# Antibody Fv variants against UPF0291 protein B5F36_10735

The target was UPF0291 protein B5F36_10735 from Eubacteriales.

Target sequence: MTEEKIRRISQLAQKSRTAAGLTEEEKAEQAALRREYIDAMKQSLKAQLDNTVVIDPDGKPRRLHPRS

Starting heavy (HC) and light (LC) variable domains, each numbered sequentially: VH: EVQLVQSGAEVKKPGSSVKVSCKASGGSFFPLMYSWVRQAPGQGLEWMGVILLIADRTDYAQKFQGRVTITADESTSTAYMELSSLRSEDTAVYYCARPPSEGSPTILAYWGQGTLVTVSS VL: NFMLTQPHSVSESPGKTVTISCTRSSGSITSYFVQWYQQRPGSAPTTVIYRNSNRSSGVPDRFSGSIDSSSNSASLTISGLKTEDEADYYCQSFDIDTMRYVFGGGTKLTVL

Backbone model:
């Protein structure tokens, strides 16, 4: 998720609180960007879990999530 | 360095509502997940709900669904929790907590000082 | 939709080692990261372990976290116990699928 897209989400939120509100196109853009943000957050967390290594009591490393 | 400063202690009567504030300073208020967690005297931590401000999304623990409302105001960098229909069992310290500005949402890295809400006749 | 279960209390003498367990009721403990928080009386919780085994800044290396898939649990281990370690300890997971934080019931550590 780029800083430009994050800034755009903030701009749309601010505009939605004005008397003019958002156009239908701007509402659709806002919904899409918000969904993209949540998906990016979930993907980042999944990647961290998938790349996590733990040390067993015997001192040997293993992956938290075994590769298939 | 993020600091979360909460509003002061409150004494409430049964059946009323309380609204606790949590002002963030020293870091980015945005993107921003804020959770509310309470602790009754001598009891454990109880998660109440979260707001993800950038996506305008809230999620509440089922126990509080219908009684809790979590909101935020970007212009003042302040999150709010309002709990209605108060009972004596709602006497607790209420904390706001959040993850780091960048990184994983899994960690509640920053905690407010807590707000004691006492519900009594 | 799962619970994290901790022993209500544990105690041990200074200089010894204690382990606090955190058992997940359904689904795998490995599905989400586990955090550990320390809370002293009158204070907000502070993070001591995050992402299963990473120590927070300033936390002594005598604190460690681990995961055991066979018992479906996480553990916080404190070696070389000091009296200042006396506190309540909470494990926590974040369920990204439902956007919910789950806390264990808490464990009171007494250092005698």
């Amino acid at each position: 998720m780029t800083e430009e897209k994050i800034r755009r989400i903030s701009q749309l939120a601010q505009k939605s609180r004005t008397a003019a509100g958002l156009t239908e196109e701007e509402k659709a853009e806002q919904a899409a960007l918000r969904r993209e943000y949540i998906d990016a957050m979930k993907q980042s967390l999944k990647a961290q879990l998938d790349n996590t290594v733990v040390i067993d009591p015997d001192g040997k490393p293993r992956r938290l999530h075994p590769r298939s | 360095e993020v600091q979360l400063v909460q509003s002061g202690a409150e004494v409430k009567k049964p059946g009323s509502s309380v609204k606790v504030s949590c002002k963030a300073s020293g870091g980015s208020f945005f993107p921003l997940m804020y959770s509310w967690v309470r602790q009754a005297p001598g009891q454990g931590l109880e998660w109440m709900g979260v707001i993800l401000l950038i996506a305008d999304r809230t999620d509440y623990a089922q126990k509080f669904q219908g009684r809790v409302t979590i909101t935020a105001d970007e212009s003042t960098s302040t999150a709010y929790m309002e709990l209605s229909s108060l009972r004596s069992e709602d006497t607790a310290v209420y904390y706001c907590a959040r993850p780091p500005s960048e990184g994983s949402p899994t960690i509640l890295a920053y905690w407010g000082q807590g707000t004691l809400v006492t519900v009594s006749s | 939709n799962f619970m994290l279960t901790q022993p209500h209390s544990v105690s041990e003498s200074p200089g010894k080692t204690v382990t606090i367990s955190c058992t997940r009721s359904s689904g795998s403990i490995t599905s989400y990261f586990v955090q550990w928080y320390q809370q002293r009386p009158g204070s907000a919780p502070t993070t001591v372990i995050y992402r299963n085994s990473n120590r927070s800044s300033g936390v002594p290396d005598r604190f460690s976290g681990s995961i055991d898939s066979s018992s479906n649990s996480a553990s916080l281990t404190i070696s070389g116990l000091k009296t200042e370690d006396e506190a309540d300890y909470y494990c926590q997971s974040f369920d990204i699928d439902t956007m919910r934080y789950v806390f264990g019931g808490g464990t009171k550590l007494t250092v005698l």

All structures and effects on binding were predicted computationally, and none was measured.

## 1. HC I54M/D56I

HC I54 lay against target I6, I9 and Y37, and HC D56 against target R34. Replacing both was predicted to disfavor complex formation, so the starting design remained the incumbent. Methionine kept target I9 and Y37 but lost I6, while isoleucine met Q30 instead of R34. LC M99 also left target M41. A poorer fit of CDR-H2 to the helices was a plausible cause, with either mutation possibly responsible.

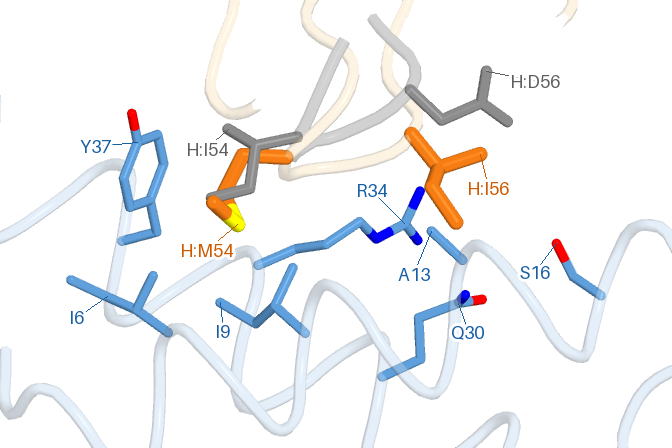
HC I54M/D56I near target I6, I9, Q30, R34 and Y37, with old side chains gray, new ones orange and target residues blue. Each close-up shows one of several predicted models, with close polar atoms joined by dashes; some don't hold up in repeat predictions, and the text doesn't count them.

## 2. LC F33P

LC F33, in CDR-L1, nestled among target L45, Q48, L49 and T52. Proline was expected to weaken binding greatly and was discarded. The complex could not be modelled reliably. Proline probably left this largely nonpolar patch uncovered and may also have distorted the loop.

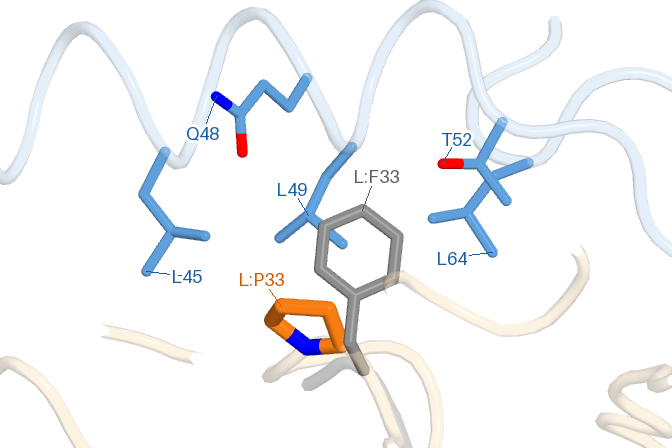
LC F33P with target L45, Q48, L49, T52 and L64.

## 3. HC R57L/LC D95E

HC R57 grazed target I38, and LC D95, in CDR-L3, had no persistent target partner. The mutant was predicted to grip about as tightly as the incumbent and was not kept. Leucine remained peripheral and glutamate unengaged. New contacts from LC I96 and D97 to target K46, and from LC D97 to target K42, brought no apparent net benefit, while HC I54 lost target I6.

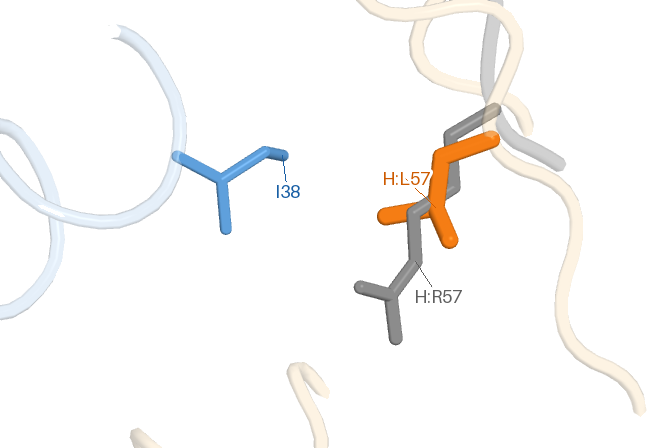
HC R57L beside target I38.

## 4. HC P31I/E102R

HC P31, in CDR-H1, rested on target Y37, whereas HC E102, in CDR-H3, made no lasting contact. Following these mutations, the binder was predicted to bind more tightly and became the incumbent. HC I31 formed a backbone hydrogen bond to target Y37, and HC R102 stayed free. HC F30 gained target I9 and A13, and HC M33 replaced LC M99 on target M41. Supplying the backbone NH that proline lacks may have helped, although this mutant did not separate the two changes.

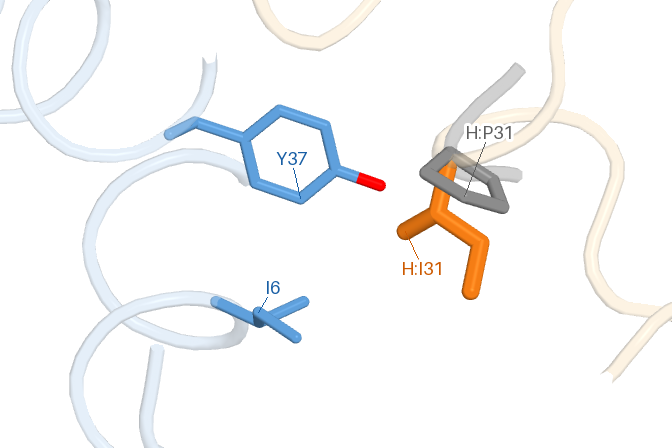
HC P31I with target I6 and Y37.

## 5. HC A55H/D56E

HC A55 touched target I38, and HC D56 lay against target R34 in a salt bridge. The variant was predicted to be far less able to bind and was dropped. Histidine reached target R34 and I38, and glutamate kept the salt bridge, but HC M33, L52 and I54 lost target M41, Y37 and I6, respectively. The larger pair may have pushed its neighbors off the helices.

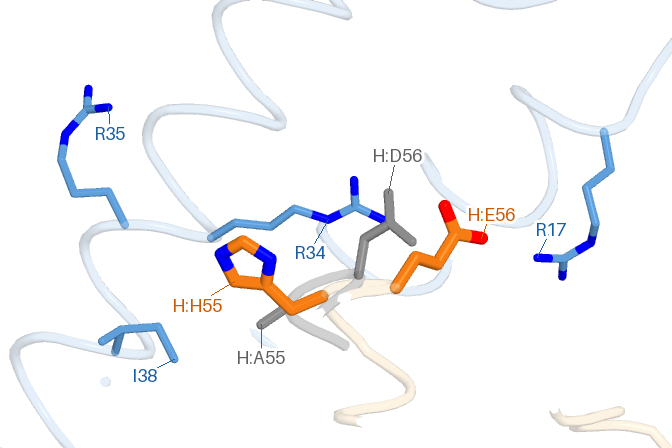
HC A55H/D56E with target R17, R34, R35 and I38.

## 6. HC M33L/T106S

HC M33 contacted target M41, and HC T106 contacted target L45. In the prediction, the pair likely left complex formation unaffected, and the incumbent stood. Both replacements only brushed their partners, but LC M99 returned to target M41, perhaps compensating.

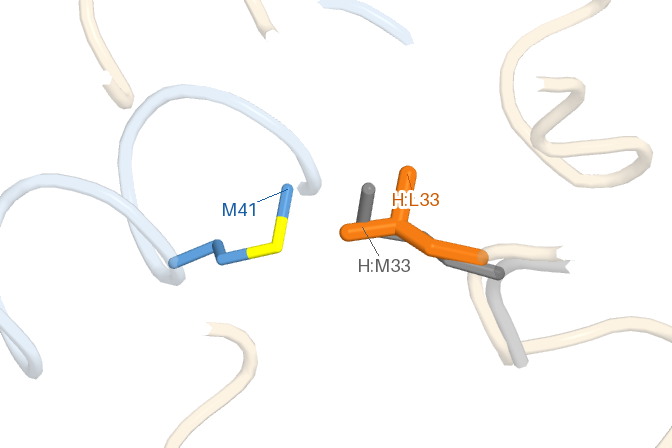
HC M33L beside target M41.

## 7. HC P100A

HC P100, in CDR-H3, had no stable contact with the target. Alanine was expected to improve binding and was carried forward. It also stayed clear of the target, but HC G103 gained a backbone hydrogen bond to target Q48, and LC F94 met target L45. The benefit was presumably indirect, with removal of the proline ring letting the loop settle differently.

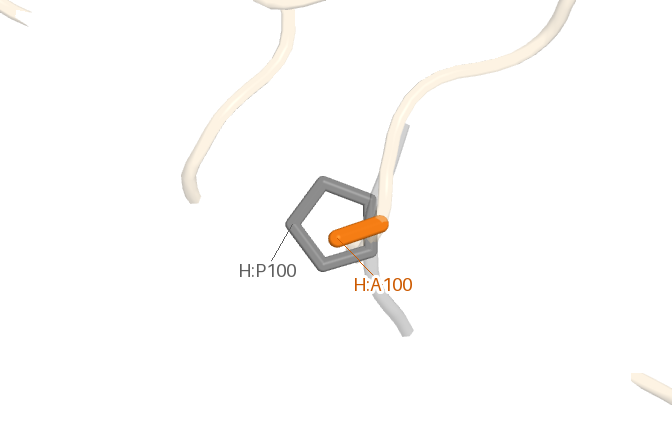
HC P100A, with no target residue near enough to be drawn.

## 8. LC T30S

LC T30, in CDR-L1, leaned on target L64 and made a backbone hydrogen bond to target H65. With serine, the modelled grip was about as tight as that of the incumbent, which was retained. Both interactions survived, although LC F94 lost target L45. The threonine methyl group appeared dispensable.

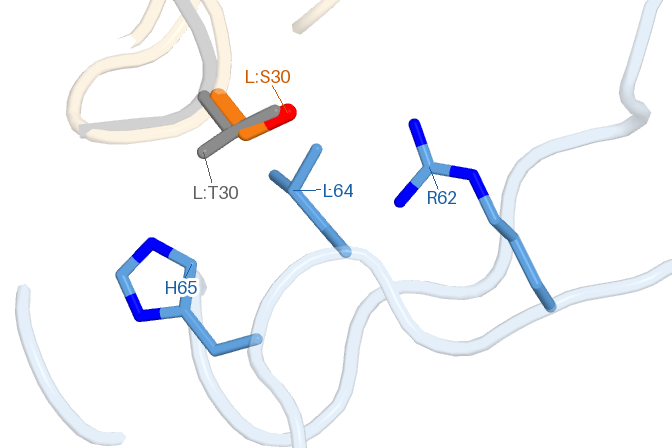
LC T30S with target R62, L64 and H65.

## 9. HC I31P/LC T30G

HC I31 hydrogen-bonded to target Y37, while LC T30 engaged target L64 and H65. After both substitutions, the binder was predicted to bind less tightly and was set aside. Proline lost the hydrogen bond, and glycine kept its backbone bond to target H65 but not the packing against L64. Either loss could have contributed, despite a new contact between HC R102 and target I6.

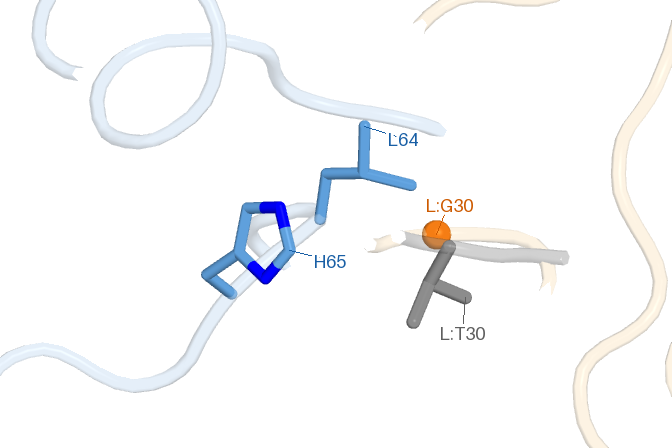
LC T30G with target L64 and H65.

## 10. LC Y32R

LC Y32, in CDR-L1, only skimmed target L49. The arginine variant was computed to be about as able to bind and was not adopted. Arginine remained similarly marginal, which probably explained the tolerance. LC N52 and framework residue LC I67 reached target V54, and the latter formed a backbone-to-backbone hydrogen bond with target I55, without evident benefit.

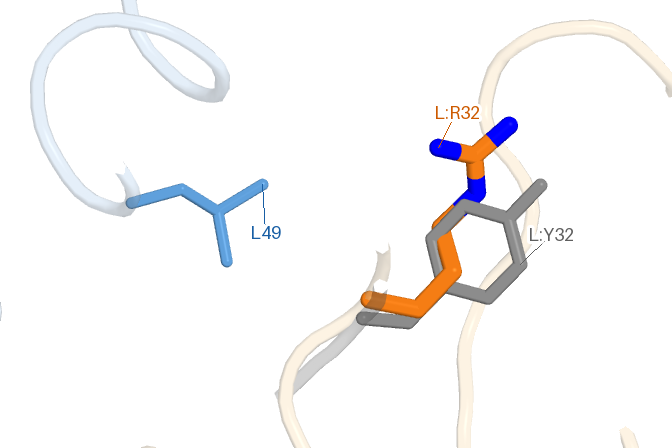
LC Y32R beside target L49.

## 11. HC L52S/A55W

In CDR-H2, HC L52 sat against target Y37 and HC A55 against target I38. The pair was predicted to disfavor complex formation strongly and was rejected. Serine lost contact, while tryptophan covered target Y37 and I38. HC I54 gained a backbone hydrogen bond to target R34 and HC R102 met target I6, but HC G103 lost its bond to target Q48. Loss of the nonpolar leucine, displacement by the bulky indole, or both could have been responsible.

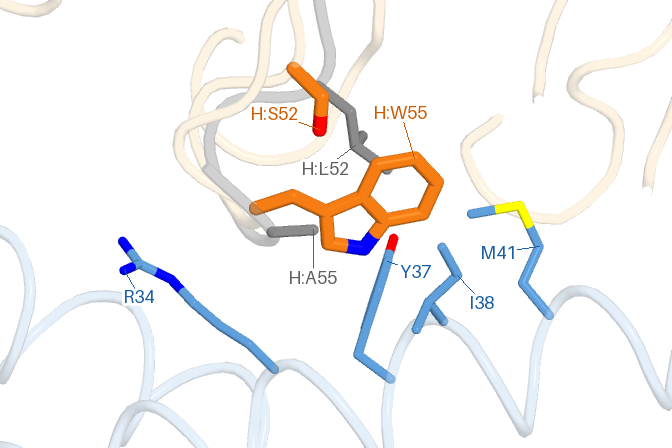
HC L52S/A55W with target R34, Y37, I38 and M41.

## 12. HC I31P

The backbone of HC I31 hydrogen-bonded to target Y37. Reverting this residue alone was expected to weaken binding, so isoleucine stayed. Proline made only glancing contact with the tyrosine, and no other contacts changed. This supported a role for the backbone bond in mutant 4 and suggested that proline alone could account for mutant 9.

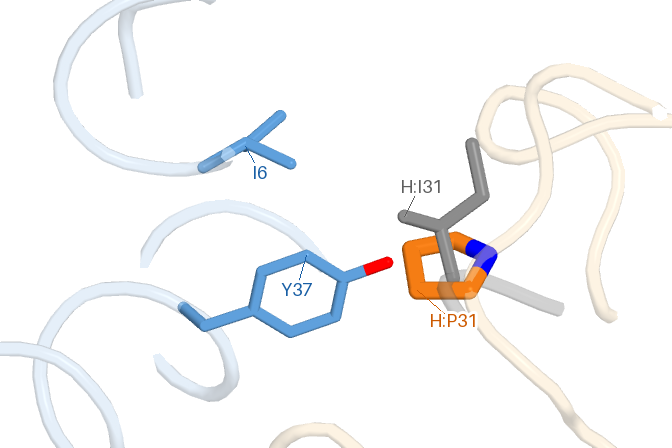
HC I31P with target I6 and Y37.

## 13. HC A55V

HC A55 contacted target I38. Once valine was introduced, the predicted grip roughly matched that of the incumbent, and alanine was kept. Valine touched target R34, Y37 and I38, and HC I54 gained a backbone hydrogen bond to target R34. However, HC L52 lost target Y37, and HC D56 lost its packing and salt bridge with target R34. Modest extra bulk seemed merely to trade contacts.

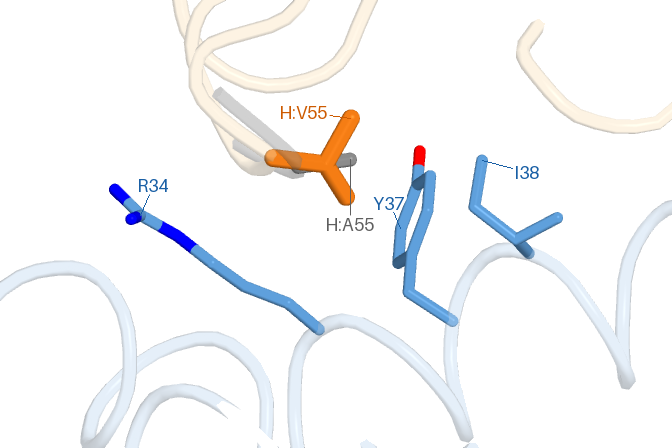
HC A55V with target R34, Y37 and I38.

## 14. HC G103D/LC Y32N

HC G103 made a backbone hydrogen bond to target Q48, and LC Y32 lightly touched target L49. Following these mutations, predicted binding was about as tight as before, and neither was retained. Both contacts persisted, probably because one relied on the main chain and the other was marginal.

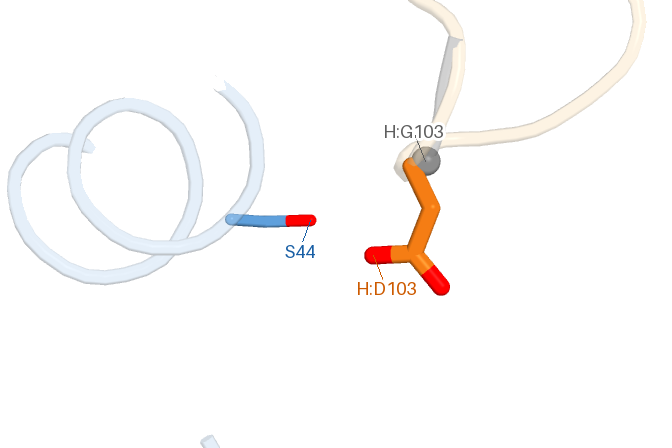
HC G103D beside target S44.

## 15. LC Y32D/N52Y

LC Y32 grazed target L49, and LC N52, in CDR-L2, lay just within reach of target T52 and L64. The variant was predicted to be better able to bind and became the incumbent. Aspartate stayed peripheral, whereas the new tyrosine packed against target V54 and L64. LC S66 met target I55, and LC I67 contacted target V54 and paired with the backbone of target I55. Because those LC I67 contacts had not helped mutant 10, aromatic cover of the nonpolar patch was the likelier explanation, though neither mutation was tested alone.

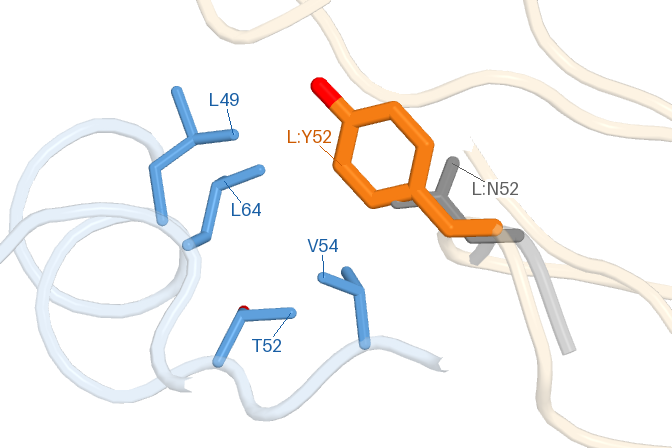
LC N52Y with target L49, T52, V54 and L64.

## Final design and target preferences

Mutant 15 was the best overall, carrying HC P31I/P100A/E102R and LC Y32D/N52Y. Its complex was modelled with confidence, and its predicted binding was far better than that of the starting design.

Final sequences: VH: EVQLVQSGAEVKKPGSSVKVSCKASGGSFFILMYSWVRQAPGQGLEWMGVILLIADRTDYAQKFQGRVTITADESTSTAYMELSSLRSEDTAVYYCARPASRGSPTILAYWGQGTLVTVSS VL: NFMLTQPHSVSESPGKTVTISCTRSSGSITSDFVQWYQQRPGSAPTTVIYRYSNRSSGVPDRFSGSIDSSSNSASLTISGLKTEDEADYYCQSFDIDTMRYVFGGGTKLTVL

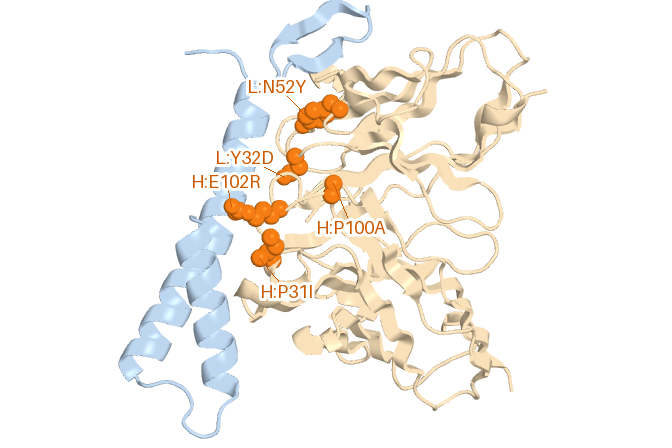
The whole final complex, with the target pale blue, the binder pale orange and side chains that differ from the start as orange spheres.

The predictions favored nonpolar cover of the target's helices: HC F30 and I54 around target I9, HC L52 and I54 on target Y37, and HC M33, HC P105 and LC I96 along target M41 to L45. Several of these roles rested on modelled contacts rather than isolated mutations. They also favored aromatic rings at LC 33, against target Q48, L49 and T52, and probably at LC 52, against target V54 and L64. A residue with a free backbone NH, such as isoleucine, was preferred at HC 31, and alanine over proline at HC 100. A small side chain suited HC 55, beside an aspartate at HC 56 whose salt bridge to target R34 appeared replaceable. LC 32 tolerated varied chemistry, and LC 30 accepted serine.

The predictions argued against proline at HC 31, HC 100 and especially LC 33. Less certainly, since the evidence came from paired mutations, they also disfavored large rings at HC 55 and disruption of the packing at HC 52, 54 and 56.